Biochemist: What surface does this minibinder cover on its target, a bacterial DUF374 domain-containing protein?

The target sequence, possibly one domain of the protein, is: MFKKLRRIATVRLGGSMIYYLALIYSMTFRLKVINDVEWINHLEQGGRVLIGCWHQQFFIGLRLFLRYRKYPTCVMISKSTDGDIVSRVAEAAHVFPVRGSSSRNGGPALKEMISRLQQGCIAGHLLDGPRGPAGIVKAGVIALASGAGAAIAPAYVTANRAWYARSWDKYMVPKPFACVTVTFCPLMKLPPTKDNKDFEEQRQLLENTLQPHLKR

The 72-residue starting binder is: SNSSTLAIKMFLNLAINTILAFILVLRERERERRGTDTEEDRERDERLAERFQRNMLLVLGFMRRAFFGDDE

Computed backbone of the complex, before any changes:
Amino acid sequence: MFKKLRRIATVRLGGSMIYYLALIYSMTFRLKVINDVEWINHLEQGGRVLIGCWHQQFFIGLRLFLRYRKYPTCVMISKSTDGDIVSRVAEAAHVFPVRGSSSRNGGPALKEMISRLQQGCIAGHLLDGPRGPAGIVKAGVIALASGAGAAIAPAYVTANRAWYARSWDKYMVPKPFACVTVTFCPLMKLPPTKDNKDFEEQRQLLENTLQPHLKR
Amino acid sequence: SNSSTLAIKMFLNLAINTILAFILVLRERERERRGTDTEEDRERDERLAERFQRNMLLVLGFMRRAFFGDDE
Repeated sequence: MFKKLRRIATVRLGGSMIYYLALIYSMTFRLKVINDVEWINHLEQGGRVLIGCWHQQFFIGLRLFLRYRKYPTCVMISKSTDGDIVSRVAEAAHVFPVRGSSSRNGGPALKEMISRLQQGCIAGHLLDGPRGPAGIVKAGVIALASGAGAAIAPAYVTANRAWYARSWDKYMVPKPFACVTVTFCPLMKLPPTKDNKDFEEQRQLLENTLQPHLKR
Repeated sequence: SNSSTLAIKMFLNLAINTILAFILVLRERERERRGTDTEEDRERDERLAERFQRNMLLVLGFMRRAFFGDDE
């Protein structure tokens, strides 16, 4: 009992330390947010909102979780050992980690994400998934939003000074003191009934909206 | 304990990368202020930037495996 509790506390402390270090780094950014009023109004009128962005651009999410902390927020995180740590980072940010994957076949994690969206939680989602390819929207985000009756708020992030990692996603790390702009695109409201053709059209629309803003 | 070890490694790599990021920006501003841009400065900063890239890739490797989407 006590050894298990001590290990849990150590991982939680480690997650908190990671969160605050990354947050301190991100607090040096001059953050600008464009067009968040539309999705906030939709949410406050009882609507459901899923915010989607590229994996490349997620670092600024830490500042957005803080900006929008009065709204309950959830993200999907894998059941892996890496996911255990990221879950503790998310919790330090007051974000609920839903453990699992977003399968079109409706796995338990997908059902929980839908339930939380229906309860008024915001969902955050990485559109091109953990392994890419970069700039290709995965079908699971359309299935999640459609199943929950949620509008999608597409978002992209630009920085005037940044490093880009030599990774499949060209992960963006803004330089300290950079000007970082988060732009929300118009809400995508999905039809309530979907077949495979409609799902693919919505996936392509979302992809086409955001792909011009992906750094290559 | 496996998760505890991984959390410590992630924190240390992030701390190192934070320090490297600030050093790289300070050196960049110093070069801009003085107007000096020698081959030695470029080579040294390139080595620091390579270290930054390696450490960033380690942290991103952990984060990539944690975030999961549909792989259809």

Structural biologist: It covers a largely hydrophobic surface with charged edges. Every structure and binding outcome here comes from prediction, and nothing is measured. The binder's first helix lies across target I18, L21, Y25 and W163, reaching the basic pair R161 and K175. Its second helix runs back past target R166, V173 and Y171 toward S78, D82 and V86, ending in a short tail.

Biochemist: How does a variant with Q53→E, R54→E and F62→Y in the second helix fare?

Structural biologist: It is disfavored by the calculation. Binder Q53 hydrogen-bonds to the backbone of target Y164 and R166. Glutamate trades those bonds for a salt bridge to R166, while binder E50 loses its own. Tyrosine 62 makes less contact with target D82, and position 54 has no lasting partner either way. The lost bonds may matter, but no swap is isolated.

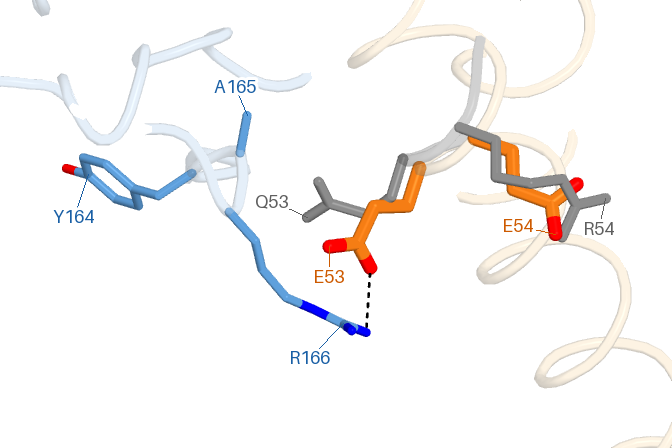
Q53→E and R54→E are shown near target Y164, A165 and R166, with old side chains gray, new ones orange and target residues blue. Dashes in these pictures mark polar contacts in a single prediction; the text goes by what most predictions agree on, which may be fewer bonds.

Biochemist: What about F52→S, with D70→T and E72→W in the tail?

Structural biologist: That is predicted to be severely damaging. In the starting binder, F52 rests against target W163 and D70 against target S103, while E72 is peripheral. The variant cannot be placed reliably, so its contacts are unknown, though removing the aromatic partner of W163 is a plausible cause.

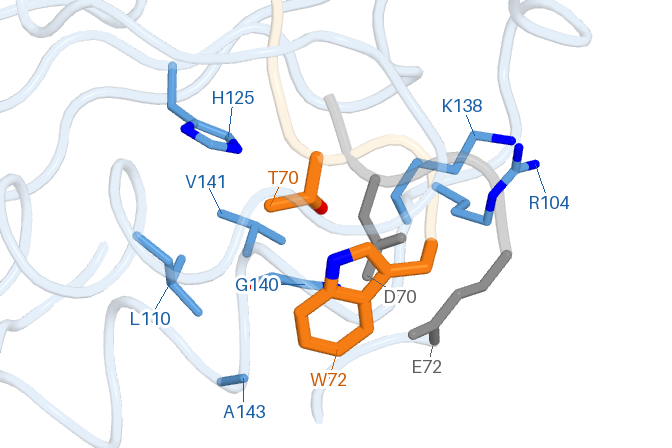
D70→T and E72→W are shown with target residues including R104, H125 and K138.

Biochemist: And E28→L alone, in the first helix?

Structural biologist: The calculation strongly disfavors it. Binder E28 forms salt bridges with target R161 and K175, which leucine cannot do, and no dependable binding arrangement emerges. I infer that this charge pairing helps anchor the helix.

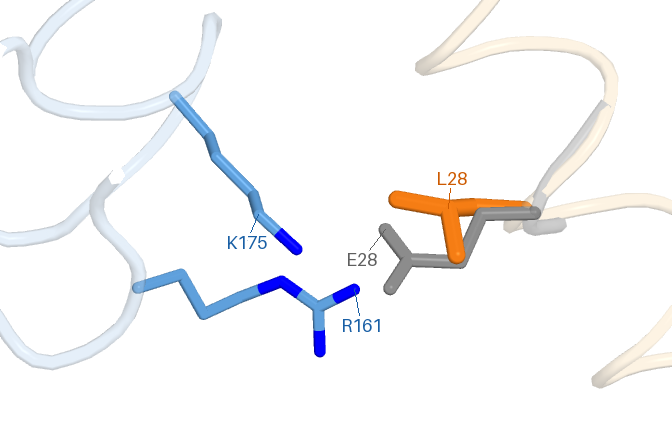
E28→L is shown beside target R161 and K175, with the variant overlaid on the earlier pose.

Biochemist: What happens with F22→I, E28→R and F67→W?

Structural biologist: Together they are predicted to be very damaging, leaving the binder's position uncertain. Binder F22 normally sits among target Y25, T28, P176 and F177, and binder F67 among target F58, I77, V86 and L126. Reshaping either could spoil the fit, while arginine 28 would bring positive charge to a basic patch. Any of these could contribute.

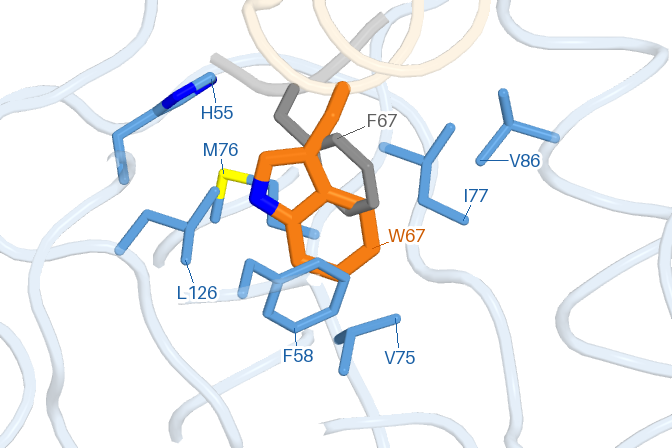
F67→W is shown among target residues including F58, I77, V86 and L126.

Biochemist: How about Q53→Y, M63→Q and E72→K?

Structural biologist: This variant is heavily disfavored, with no trustworthy model of the complex. Binder M63 only grazes target V86, and E72 skims target K138 and A139. Tyrosine removes the amide that binder Q53 offers the target backbone, making it a suspect, though the swaps cannot be separated.

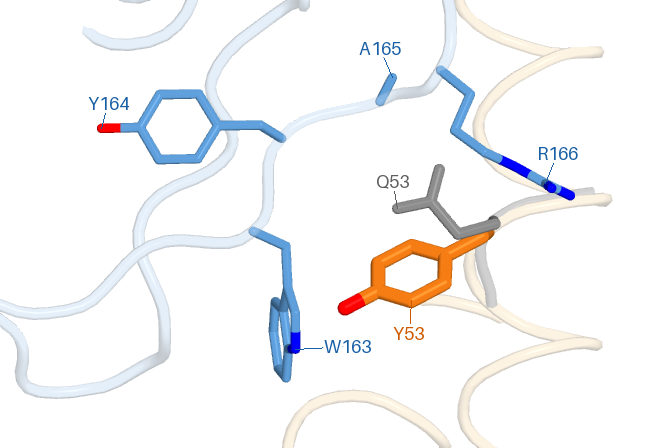
Q53→Y is shown alongside target W163, Y164, A165 and R166.

Biochemist: What does R29→M do in the first helix?

Structural biologist: It is predicted to be damaging, so the starting design remains the running best. Binder R29 only brushes target F177, yet with methionine the binder has no reliable placement. That faint contact doesn't explain the result.

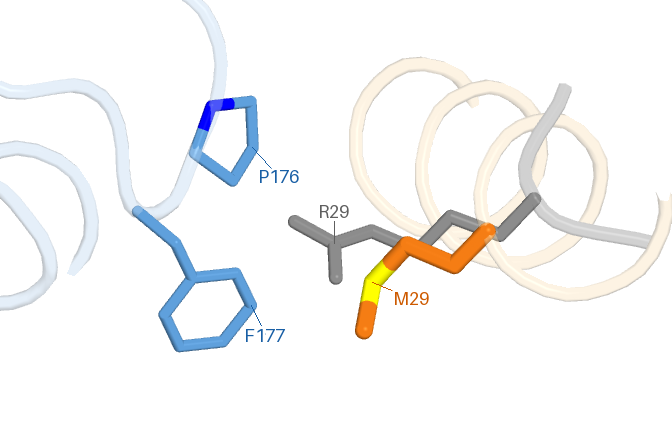
R29→M is shown near target P176 and F177.

Biochemist: And A49→E in the second helix?

Structural biologist: The calculation favors it, and it becomes the running best. Alanine has no persistent contact, whereas glutamate just reaches target W163. Such a light touch offers little explanation for the gain.

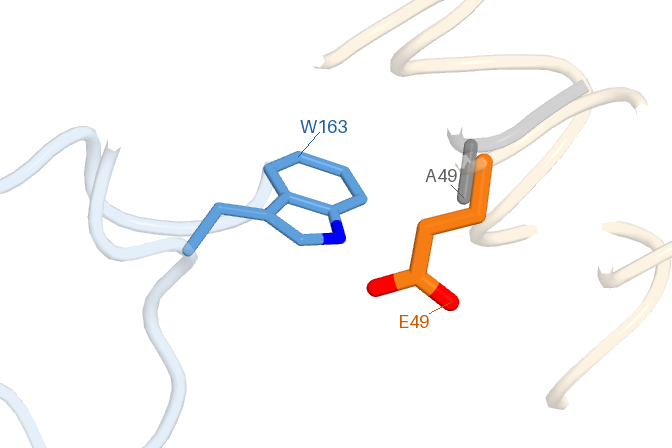
A49→E is shown beside target W163.

Biochemist: On that background, what comes of M56→S?

Structural biologist: It is predicted to be tolerated, with no real change, and isn't kept. Binder M56 lies against target A165 and V173, while serine retains only a glancing contact with A165. A large side chain seems dispensable here.

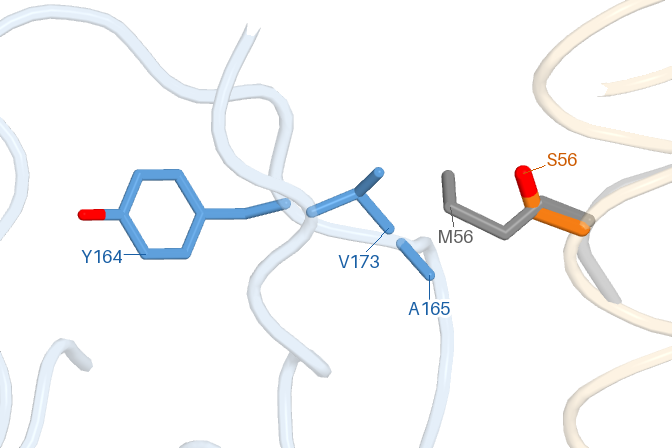
M56→S is shown with target Y164, A165 and V173.

Biochemist: What about T18→I, M56→F and L57→D together?

Structural biologist: That combination is disfavored. Isoleucine 18 adds target Y25 to its L21 contact, and phenylalanine 56 meets target Y171 and V173, but aspartate 57 gives up leucine's contact with target S167. Binder R64 gains a hydrogen bond to S167, binder Q53 loses its bond to target R166, and binder M63 leaves target V86. The cost can't be assigned to one swap.

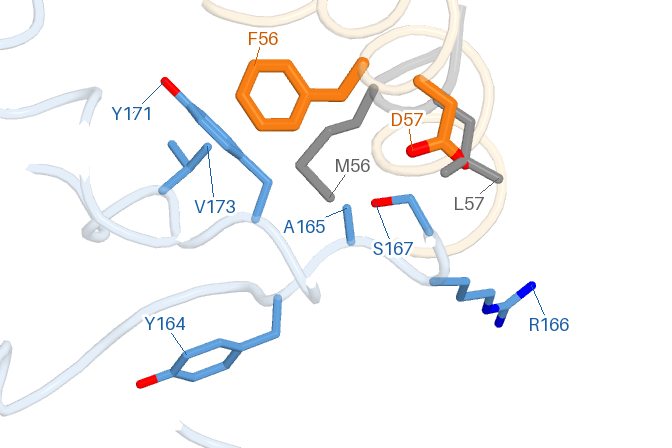
M56→F and L57→D are shown with target residues including A165, S167, Y171 and V173.

Biochemist: How does R64→V fare, late in the second helix?

Structural biologist: The prediction is neutral, so arginine stays. Binder R64 leans on target P130; valine meets target H55 instead, and binder R65 loses a backbone hydrogen bond to target S78. These changes may offset each other or simply matter little.

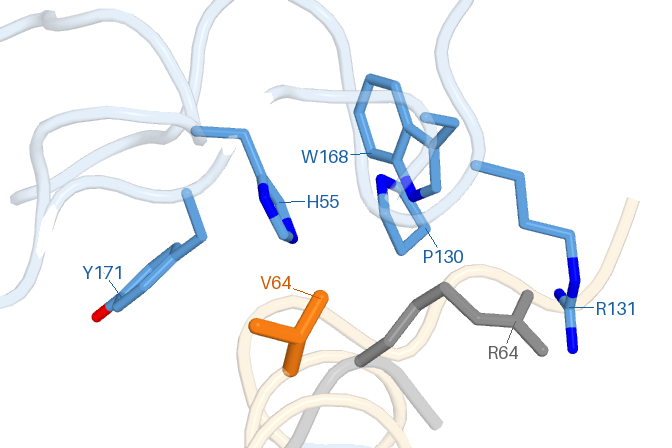
R64→V is shown with target residues including H55, P130 and R131.

Biochemist: And R64→G?

Structural biologist: This too is predicted to be tolerated, without displacing the running best. Glycine hardly reaches target H55 or P130. Together with valine, it suggests that the side chain at binder position 64 contributes little overall.

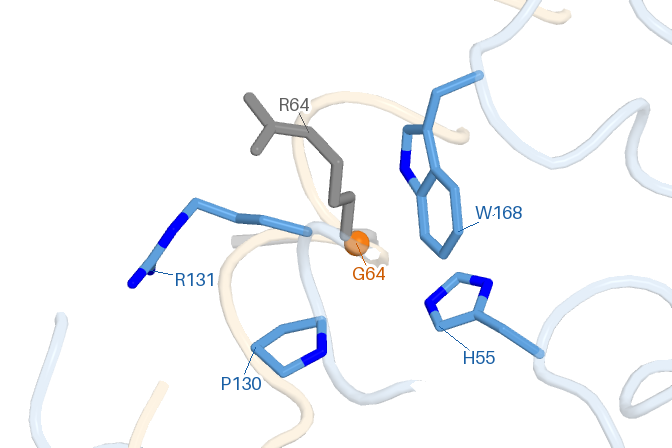
R64→G is shown near target H55, P130, R131 and W168.

Biochemist: What follows from E50→Y, A66→W and D70→S?

Structural biologist: The calculation disfavors them. Tyrosine 50 loses the salt bridge to target R166. Binder A66 nestles against target D82 and V86, its backbone hydrogen-bonded to that of target S78; tryptophan keeps only V86, perhaps because its bulk prevents a close approach. Position 70 stays peripheral, and binder Q53 loses its hold on target Y164 and R166. Several losses could share the blame.

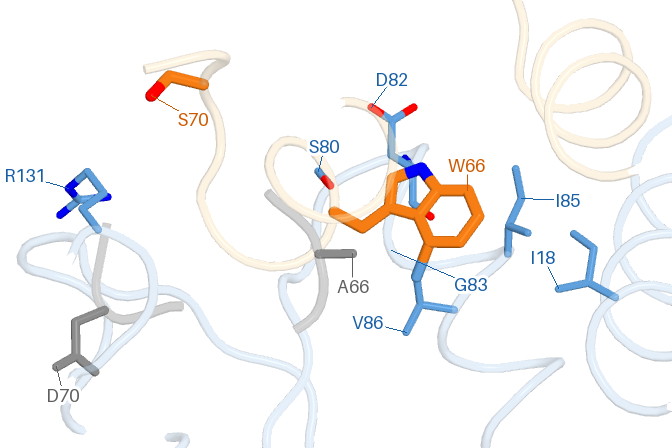
A66→W and D70→S are shown with target residues including D82, V86 and R131.

Biochemist: What about V25→D in the first helix?

Structural biologist: It is predicted to be advantageous and joins A49→E in the running best. Valine contacts target W163, K175 and P176. Aspartate keeps P176 and forms a salt bridge with target R161. Elsewhere, binder R65 gains a backbone hydrogen bond to target S80, while binder A21 loses target P176. Another acid beside binder E28 probably suits this basic patch better than a hydrophobic group.

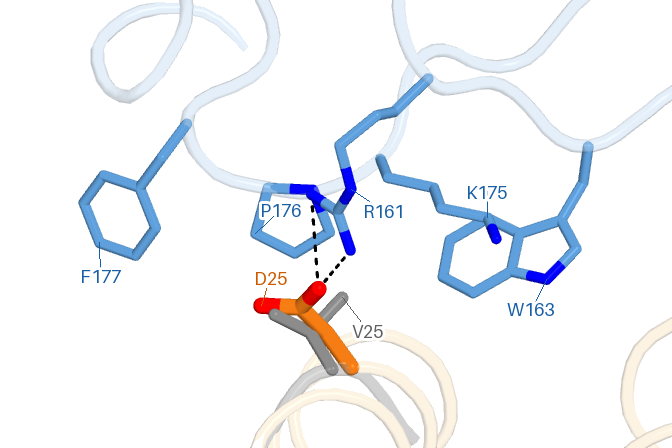
V25→D is shown with target R161, W163, K175, P176 and F177.

Biochemist: And R51→I in the second helix?

Structural biologist: The calculation is indifferent, and the swap isn't carried forward. Neither side chain engages the target consistently, which fits that result, although binder S4 picks up a hydrogen bond to the backbone of target R7 and binder R64 moves away from target R131.

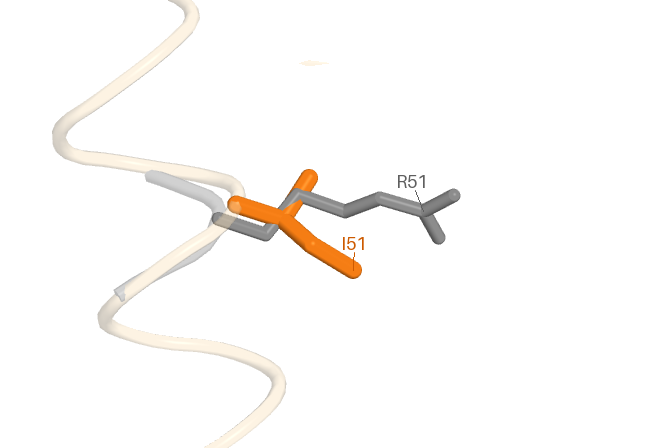
R51→I is shown with no target residue close enough to draw.

Biochemist: What does N2→S do at the binder's amino terminus?

Structural biologist: It is predicted to be tolerated, leaving the running best unchanged. Asparagine and serine both merely skim target T81, so there seems little to gain or lose.

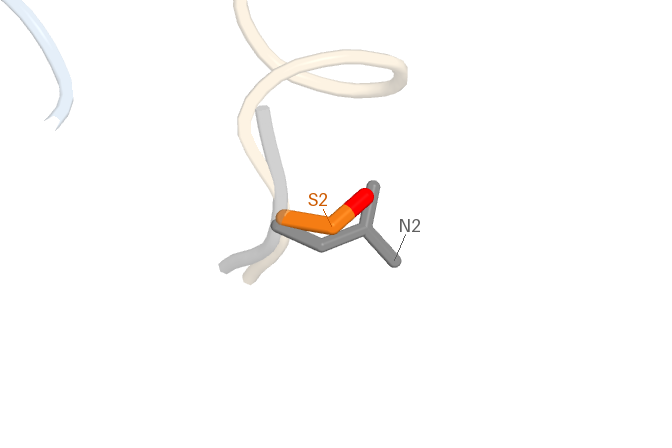
N2→S is shown without target residues, as none lies near enough.

Biochemist: How about M56→L, L57→D and F62→Y?

Structural biologist: This set is favored by the calculation, and all three enter the running best. Leucine 56 preserves contact with target A165 and V173. Aspartate 57 leaves target S167 and just brushes R166. Binder F62 now lies against target D82, I85 and V86, whereas tyrosine only grazes D82. Binder L6 and M10 gain contacts with target T81 and I85 respectively, while binder Q53 loses its bond to target R166 and binder R64 leaves target P130.

Those contacts don't clearly explain the gain. L57→D and F62→Y each also appear in a disfavored variant, so the accompanying residues seem to matter.

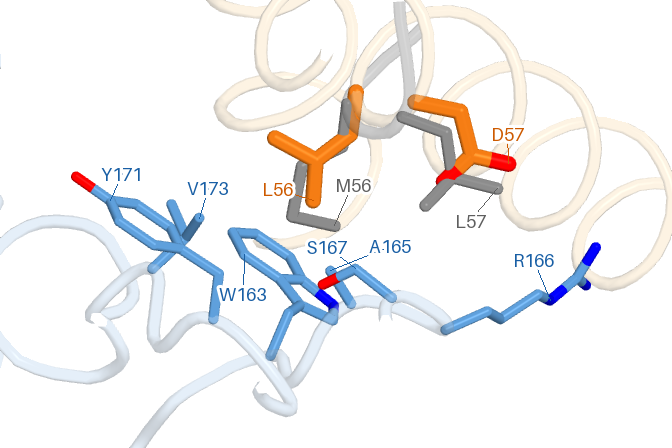
M56→L and L57→D are shown with target residues including A165, R166, S167 and V173.

Biochemist: What does T18→I do by itself?

Structural biologist: Alone it is predicted to be tolerated, with no advantage, so threonine stays. Isoleucine again extends from target L21 to Y25, and binder L14 gains target A22. Extra hydrophobic contact apparently doesn't guarantee improvement.

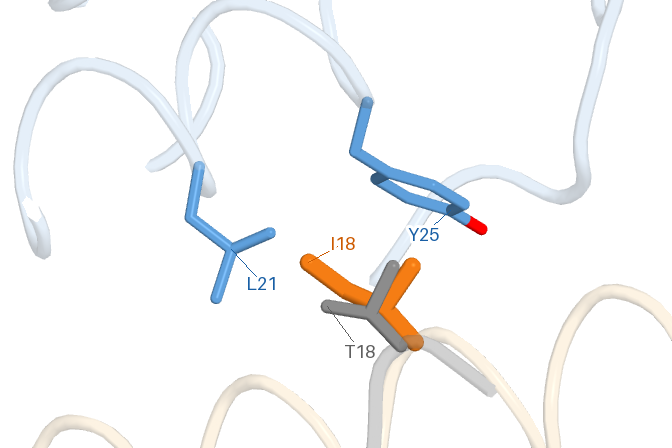
T18→I is shown beside target L21 and Y25.

Biochemist: And N2→H, V59→F and G69→D?

Structural biologist: They come out about level with the running best and aren't adopted. Histidine 2 sits more fully against target T81, binder S1 meets target R7, and position 59 remains uninvolved. In the tail, aspartate 69 exchanges glycine's backbone hydrogen bond to target S78 for contact with target S101. Small gains and losses may cancel.

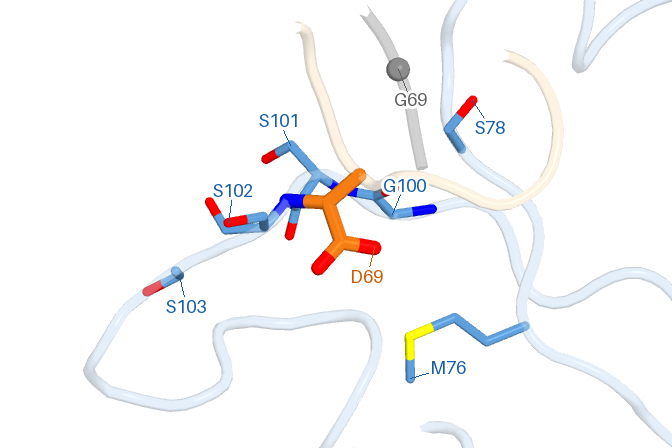
G69→D is shown near target residues including S78 and S101, with the old binder overlaid on the new pose.

Biochemist: Which design is best overall?

Structural biologist: The one carrying V25→D, A49→E, M56→L, L57→D and F62→Y. The calculation strongly favors it over the start and models its interface with confidence.

Its sequence is: SNSSTLAIKMFLNLAINTILAFILDLRERERERRGTDTEEDRERDERLEERFQRNLDLVLGYMRRAFFGDDE

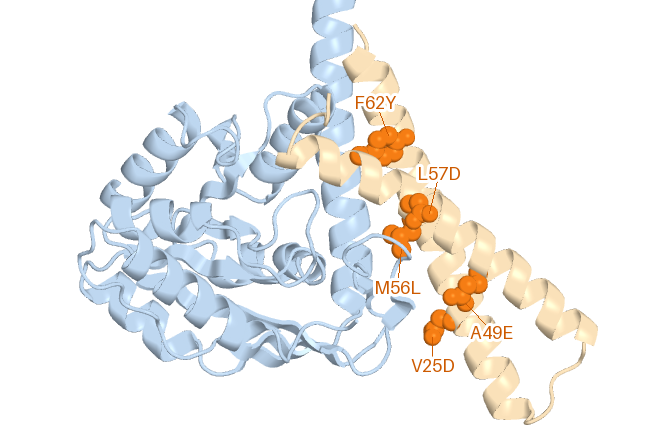
The whole final complex is shown with the target pale blue, the binder pale orange and side chains that differ from the start as orange spheres.

Biochemist: What does this target want from a binder?

Structural biologist: The predictions favor a hydrophobic face bordered by complementary charges. Binder M10, F11 and L14 cover the patch around target I18 and L21, and binder F22 meets target Y25. Binder L24 and F52 flank target W163, while binder F67 fits against target F58, I77 and V86. Their importance is inferred from contacts and, for some, combined swaps.

The clearest preference from single swaps is for acids at binder positions 25 and 28, facing target R161 and K175. The favored design also pairs binder E50 with target R166 and binder R65 with target D82. It keeps glutamine at 53 for hydrogen bonding to the target backbone, and a small alanine at 66 beside target S78. Glutamate at 49 and arginine at 29 are preferred for reasons the contacts leave unclear.

Binder positions 2, 18, 51, 56 and 64 allow some variation. The predictions argue against removing the acid at 28 and, less directly, against stripping the aromatic rings from 22 or 52, replacing Q53, or enlarging 66 or 67.